Minibinder replacements against an archaeal DUF559 domain-containing protein

The target was a DUF559 domain-containing protein from Archaea, and the sequence used may represent one domain of it. Its binding site spanned helices, a strand and loops, with nonpolar side chains lying among charged ones.

Target sequence: MKGMDSKEADKLEGITSELSRRGVIVLMHRPTRWGYVVDAVIPSSKIVILKMPDLTKQARVAISQFRDMINRLEGDGYQVMVIPKSYMDEAQVKAFCDRIASVPAPATA

Starting minibinder, 74 residues: MYSEEALARYERMKGGLPEEPRERLRRLLEKARAKGNSDALDLIILIAYIHESNGPDSPEFNEAMKVLEELADE

Backbone model:
């Protein structure tokens, strides 16, 4: 089964590679002032990318903490985008990056 | 609390959903509200966040819906 595992290895890497190809600066694994470490930040548009947490029935606290993190990030002026745990093909990666490009720039003059 | 917020979020997003997932989510929301299932209601609110930020046709939405179905059956 050649190459299947490598194609599913890291959806975050696929997205960041496509953004880099488009000339978008992406900062990885950035700590926040609340102690959360976000998966990626796009400073130019104030977008945070988070991986979807484990949503198993034993993860109630993790779901609540994830919602709390999103609320805090949005309160600080960020827009949060979530990537799935399931596989994303090249078209889905490009579509996700297109949505990022569609986010309005922060209010700056 | 969660019950009211989850309903409001569903009402906002339902127009952007295809008929099948919209009906399924409505049924799961009603089940969770009837049982007082706070975990399911919390997940519905998160699903609304995902739908609003990532768009209506997303793998993350479908994955979260699958987990919600399992959670609501407990």
């Amino acid at each position: 089964m050649k190459g299947m595992d490598s194609k599913e290895a890291d959806k975050l890497e696929g997205i960041t590679s496509e953004l880099s190809r488009r000339g978008v600066i992406v900062l990885m694994h950035r700590p926040t002032r609340w102690g959360y470490v976000v998966d990626a930040v796009i400073p130019s548009s104030k977008i945070v990318i988070l991986k979807m947490p484990d949503l198993t029935k034993q993860a109630r606290v993790a779901i609540s903490q994830f919602r709390d993190m999103i609320n805090r990030l949005e309160g600080d002026g960020y827009q949060v985008m979530v990537i799935p745990k399931s596989y994303m093909d090249e078209a889905q990666v490009k579509a996700f990056c297109d949505r990022i490009a569609s986010v309005p720039a922060p209010a700056t003059a | 609390m969660y019950s009211e917020e989850a309903l409001a979020r569903y009402e906002r997003m339902k127009g952007g959903l295809p008929e099948e997932p919209r009906e399924r989510l409505r049924r799961l929301l009603e089940k969770a509200r009837a049982k007082g299932n706070s975990d399911a209601l919390d997940l519905i609110i998160l699903i609304a966040y995902i739908h609003e930020s990532n768009g209506p046709d997303s793998p993350e939405f479908n994955e979260a819906m699958k987990v919600l179905e399992e959670l609501a059956d407990e």

All structures and binding changes described here were predicted by computation, not observed in experiments. Each mutant was compared with the parent, meaning the best design up to that point.

The first mutant combined Y to F at position 49 with E to Q at position 74. When these replacements were made, predicted binding stayed about level. On the binder's third helix, Y49 had rested against target I70 and hydrogen-bonded to target N71. F49 lacked the hydroxyl for that bond but added contact with target V80 and V82. At the binder's tail, Q74 gave up a salt bridge to target K57. The gains and losses may have offset each other, and the parent was kept.

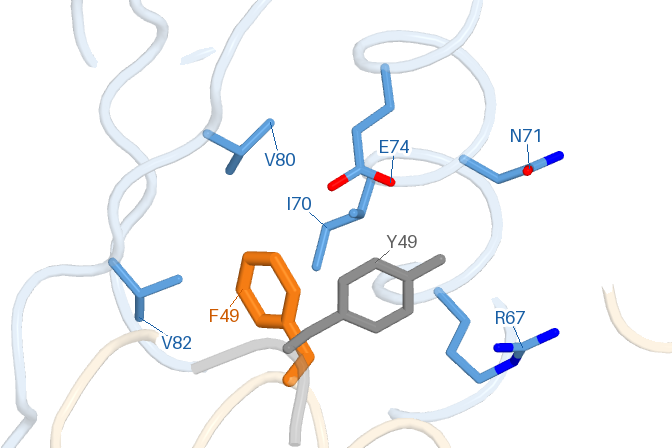
Y to F at binder position 49, with the old side chain in gray, the new one in orange and target residues including I70, N71, V80 and V82 in blue. These views use one predicted model apiece and draw its polar contacts as dashes; the description keeps to bonds found in a majority of the models.

Next came D to Q at position 39 and L to M at position 43, both on the third helix. Benchmarked against the parent, this mutant ranked about equally for predicted binding and was not kept. Binder D39 had formed a salt bridge with target R60, and binder L43 had touched target L55. The mutant could not be placed reliably on the target, so contacts could not explain the tie.

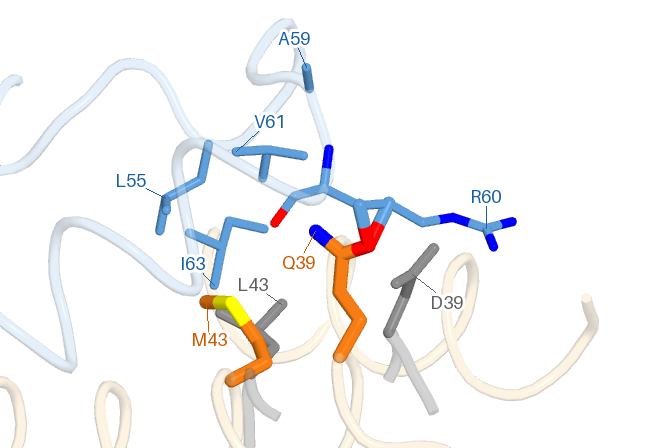
D to Q at binder position 39 and L to M at position 43, with target L55, R60 and I63.

Put simply, E to S at position 5 was predicted to make the binder stick much as before. E5, on the binder's first helix, had paired with target R67, whereas the short, neutral serine only grazed target E74. That salt bridge appeared dispensable in the starting design, which remained the parent.

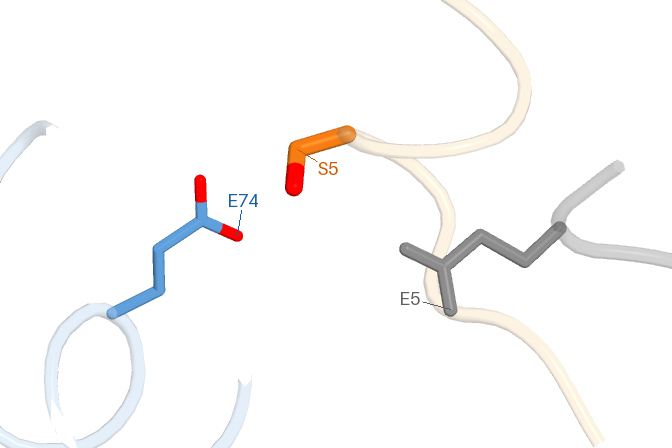
E to S at binder position 5 near target E74, with the old binder overlaid on the new pose.

When E was changed to K at position 74, computed binding hardly moved, and the parent stood. The charge reversal removed the salt bridge to target K57 and left the binder's last residue without a lasting partner. As the earlier glutamine had also suggested, this pairing seemed to contribute little at that stage, perhaps because chain ends are often mobile and exposed to water.

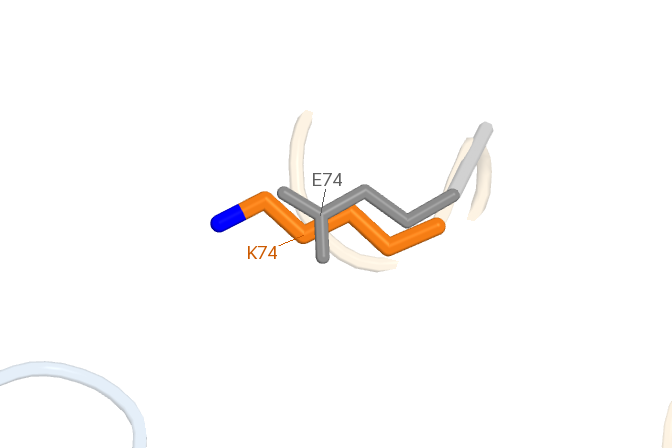
E to K at binder position 74, with the old binder overlaid on the new pose and no target residue near enough to draw.

Compared with the parent, the mutant with D to F at position 42 and E to K at position 60 ranked lower for predicted binding and was dropped. Binder D42, on the third helix, had formed a salt bridge with target R67, and binder E60, on the fourth, had done so with target R99. No dependable pose emerged for the mutant. Depriving these arginines of acidic partners was a plausible cause, though neither replacement could be blamed individually.

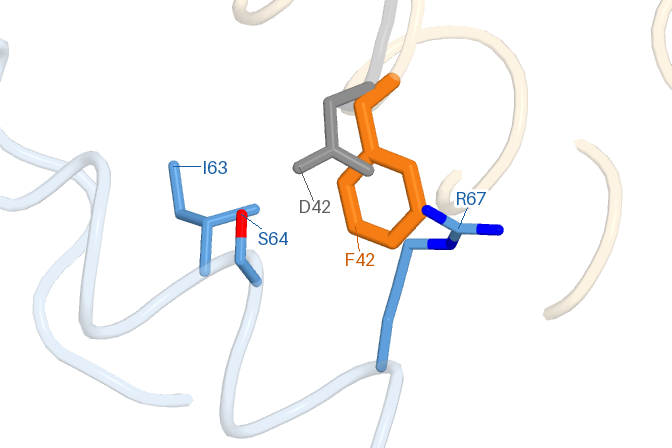
D to F at binder position 42, overlaid on the earlier design's pose, with target I63, S64 and R67.

In short, Y to K at position 2 with N to L at position 54 was predicted to make the binder stick far more tightly. On the third helix, binder N54 had hydrogen-bonded to the backbone of target V82 and, through its own backbone, to target R99. L54 instead lay against target P84, a suitable nonpolar neighbor. On the first helix, binder Y2 had only brushed target R67, while K2 pressed against it despite their shared positive charge.

Elsewhere, binder D42, Y49 and I50 gained contact with target S64, V82 and L55, respectively, although binder L43 left target L55. The third helix may therefore have seated better, but the credit could not be divided between the replacements. Both were carried forward in the new parent.

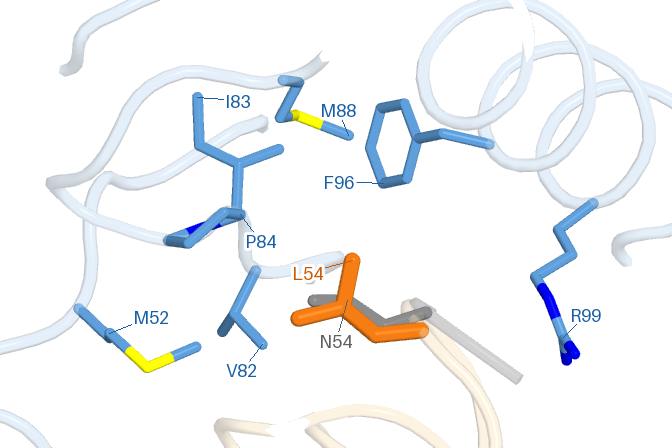
N to L at binder position 54, with target V82, P84 and R99 and the old binder overlaid on the new pose.

With R changed to N at position 9 and L to P at position 71, predicted binding fell sharply. Binder R9, on the first helix, had formed a salt bridge with target E74, and binder L71, on the fourth, had leaned on target K57. Neither new residue held a stable contact. Proline also tends to disrupt helices, which may have added to the cost. The parent was retained.

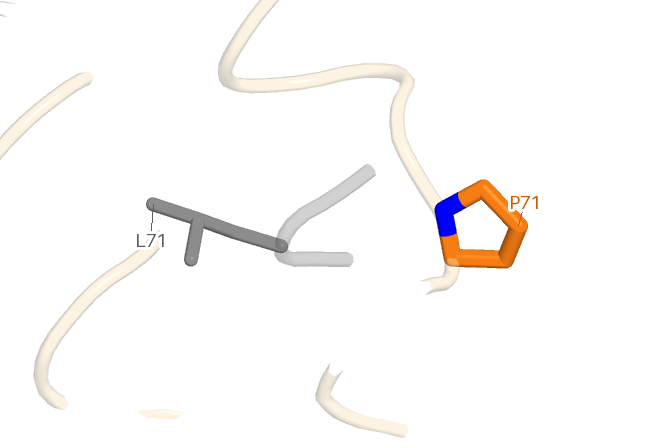
L to P at binder position 71, with the old binder overlaid on the new pose and no target residue close enough to show.

Benchmarked against the parent, the mutant with L to R at position 71 ranked far lower for modelled binding and was discarded. Leucine had lain against target K57, but arginine merely skimmed target L55, T56, Q58 and I63. Binder I50 and E63 also lost contact with target L55. A nonpolar residue can rest along a lysine's hydrocarbon stem, whereas another positive charge was probably unwelcome there.

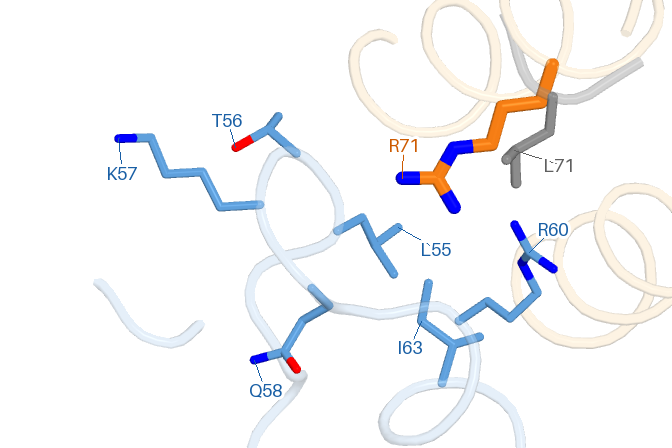
L to R at binder position 71, with target L55, T56, K57, Q58, R60 and I63.

Put simply, E to I at position 60 with E to R at position 74 was expected to make the binder stick far less tightly. Binder E60 had fitted against target M52, L55 and P84, which the branched isoleucine scarcely reached. Binder E74, paired in this parent with target R60, became a positive residue beside that arginine. Either poorer packing or repulsion could have been responsible, and neither replacement was kept.

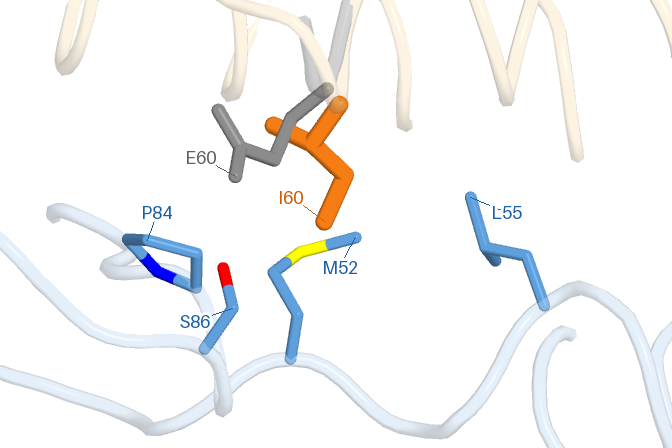
E to I at binder position 60, with target M52, L55, P84 and S86.

When P was changed to V at position 21 and L to I at position 46, computed binding went down, leaving the parent in place. Position 21, on the binder's second helix, had no persistent target contact in either form. On the third helix, L46 had reached target P53, I63 and F66, and I46 lost P53. Branching nearer the backbone may have suited this nonpolar patch less well, although an indirect effect of removing the proline remained possible.

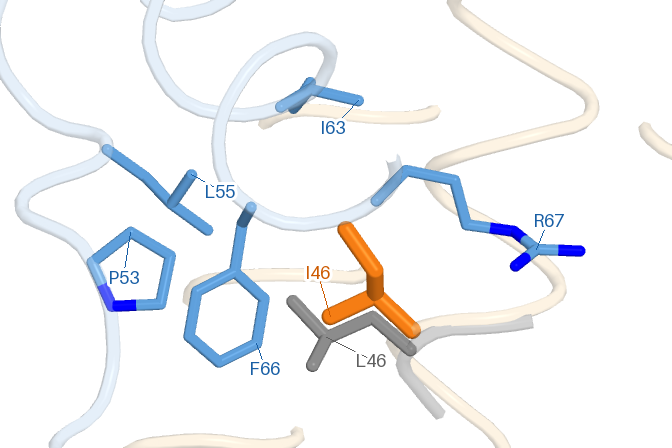
L to I at binder position 46, with target P53, I63 and F66.

Set against the parent, the mutant with K to Q at position 2 and Y to D at position 49 ranked far lower for predicted binding and was not retained. Binder K2 had touched target R67, while binder Y49 had covered target I70, V80 and V82 and hydrogen-bonded to target E74. The mutant's pose was uncertain. A short acid would probably cover that patch poorly and repel target E74, but its effect was not isolated.

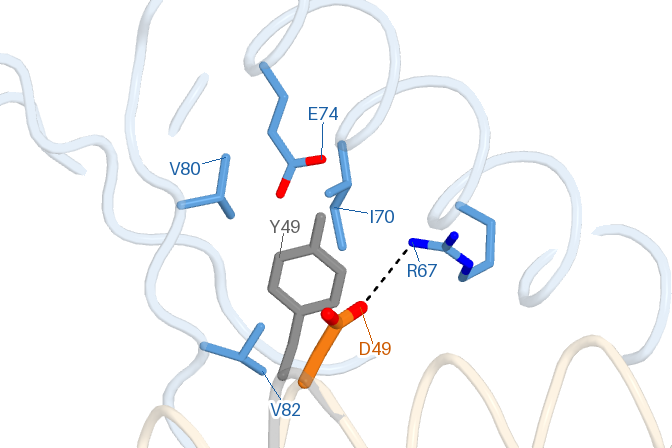
Y to D at binder position 49, with target I70, E74, V80 and V82.

In plain terms, R to A at position 9 with Y to F at position 49 was predicted to loosen the binder's hold greatly, so the parent stayed. Binder F49 still covered target I70, V80 and V82, but target E74 lost both the tyrosine's hydrogen bond and the arginine's salt bridge. Phenylalanine had been tolerated earlier, though in another parent and with R9 present. This suggested that target E74 needed a polar partner, without showing which loss mattered more.

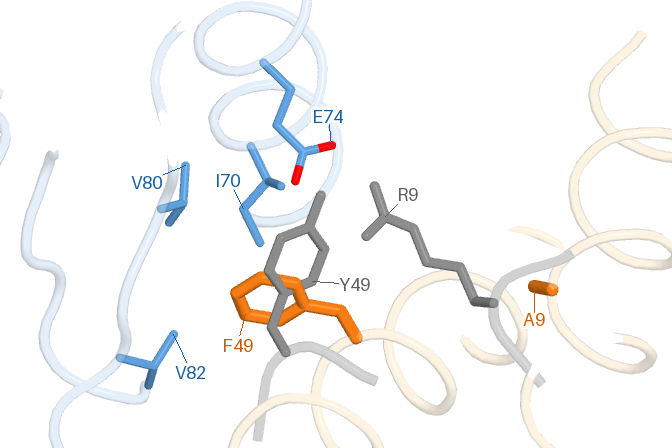
Y to F at binder position 49 and R to A at position 9, with target I70, E74, V80 and V82.

With L changed to W at position 46, predicted binding dropped steeply, and leucine was kept. No reliable pose was found for the mutant. The leucine had nestled among target P53, I63 and F66, where the much larger tryptophan probably lacked room.

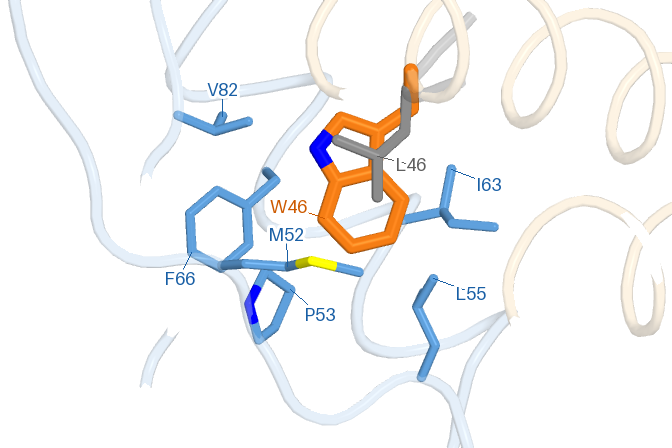
L to W at binder position 46, with target M52, P53, I63 and F66.

Benchmarked against the parent, the mutant with L to Y at position 54 ranked far lower for computed binding and was set aside. Tyrosine preserved leucine's contact with target P84, reached target I83 and F96, and hydrogen-bonded to the backbone of target V82 and I83. However, binder Y49, I50 and S53 lost contact with target V80, L55 and M81, respectively. The bulky ring may have made its local gains at the expense of the rest of the helix.

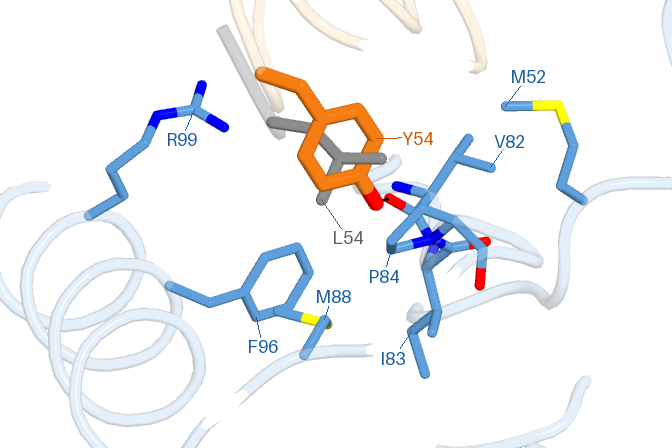
L to Y at binder position 54, with target V82, I83, P84 and F96.

Put simply, Y to K at position 49 was predicted to make the binder stick more tightly. Lysine kept the contacts with target I70, V80 and V82, replaced the hydrogen bond to target E74 with a salt bridge, and added a hydrogen bond to the backbone of target V80. Its hydrocarbon stem and charged tip apparently suited a nonpolar patch with an acidic edge. Meanwhile, binder E5 traded its salt bridge with target R67 for a hydrogen bond to target N71. This mutant became the parent.

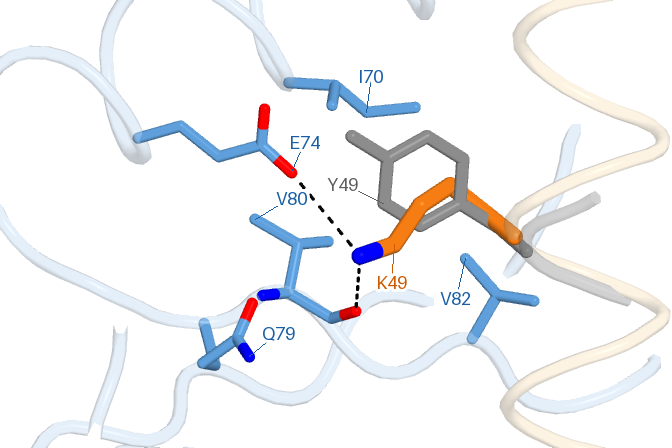
Y to K at binder position 49, with target I70, E74, V80 and V82.

When H was changed to N at position 51 and L to F at position 71, modelled binding stayed about the same. Position 51, on the binder's third helix, only grazed target R99 in either form. Binder F71 kept leucine's contact with target K57 and extended to target R60 and I63, while binder L46 lost target I63. The larger nonpolar residue seemed tolerable, but the pair brought no clear benefit and was not kept.

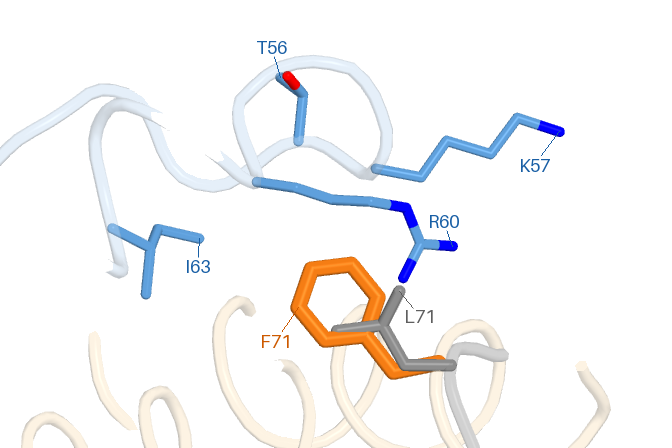
L to F at binder position 71, with target T56, K57, R60 and I63.

The best design overall carried Y to K at position 2, Y to K at position 49 and N to L at position 54. It ranked far above the start for predicted binding, and its interface was modelled with confidence.

Final sequence: MKSEEALARYERMKGGLPEEPRERLRRLLEKARAKGNSDALDLIILIAKIHESLGPDSPEFNEAMKVLEELADE

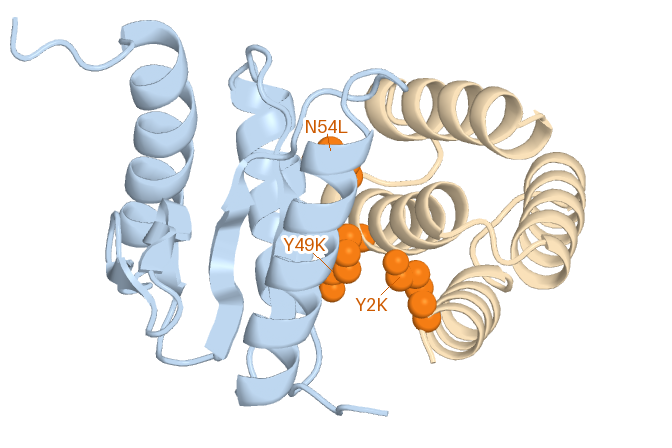
The whole final complex, with the target in pale blue, the binder in pale orange and side chains that differ from the start as orange spheres.

The predictions favored an interface carried by the binder's third helix, with closely fitting side chains. These were leucine at position 46 against target P53, I63 and F66, leucine at position 54 against target P84, and a long, positive residue at position 49 that crossed target I70, V80 and V82 to reach target E74. On the fourth helix, they favored a nonpolar residue at position 71 beside target K57. The best design also kept binder R9 opposite target E74, binder D42 opposite target R67 and binder E60 against target M52 and P84, although these were only tested in paired replacements.

The clearest things to avoid, by prediction, were tryptophan at binder position 46, tyrosine at 54 and arginine at 71. Paired replacements also cautioned against an acid at 49, proline at 71 and leaving target E74 without a partner.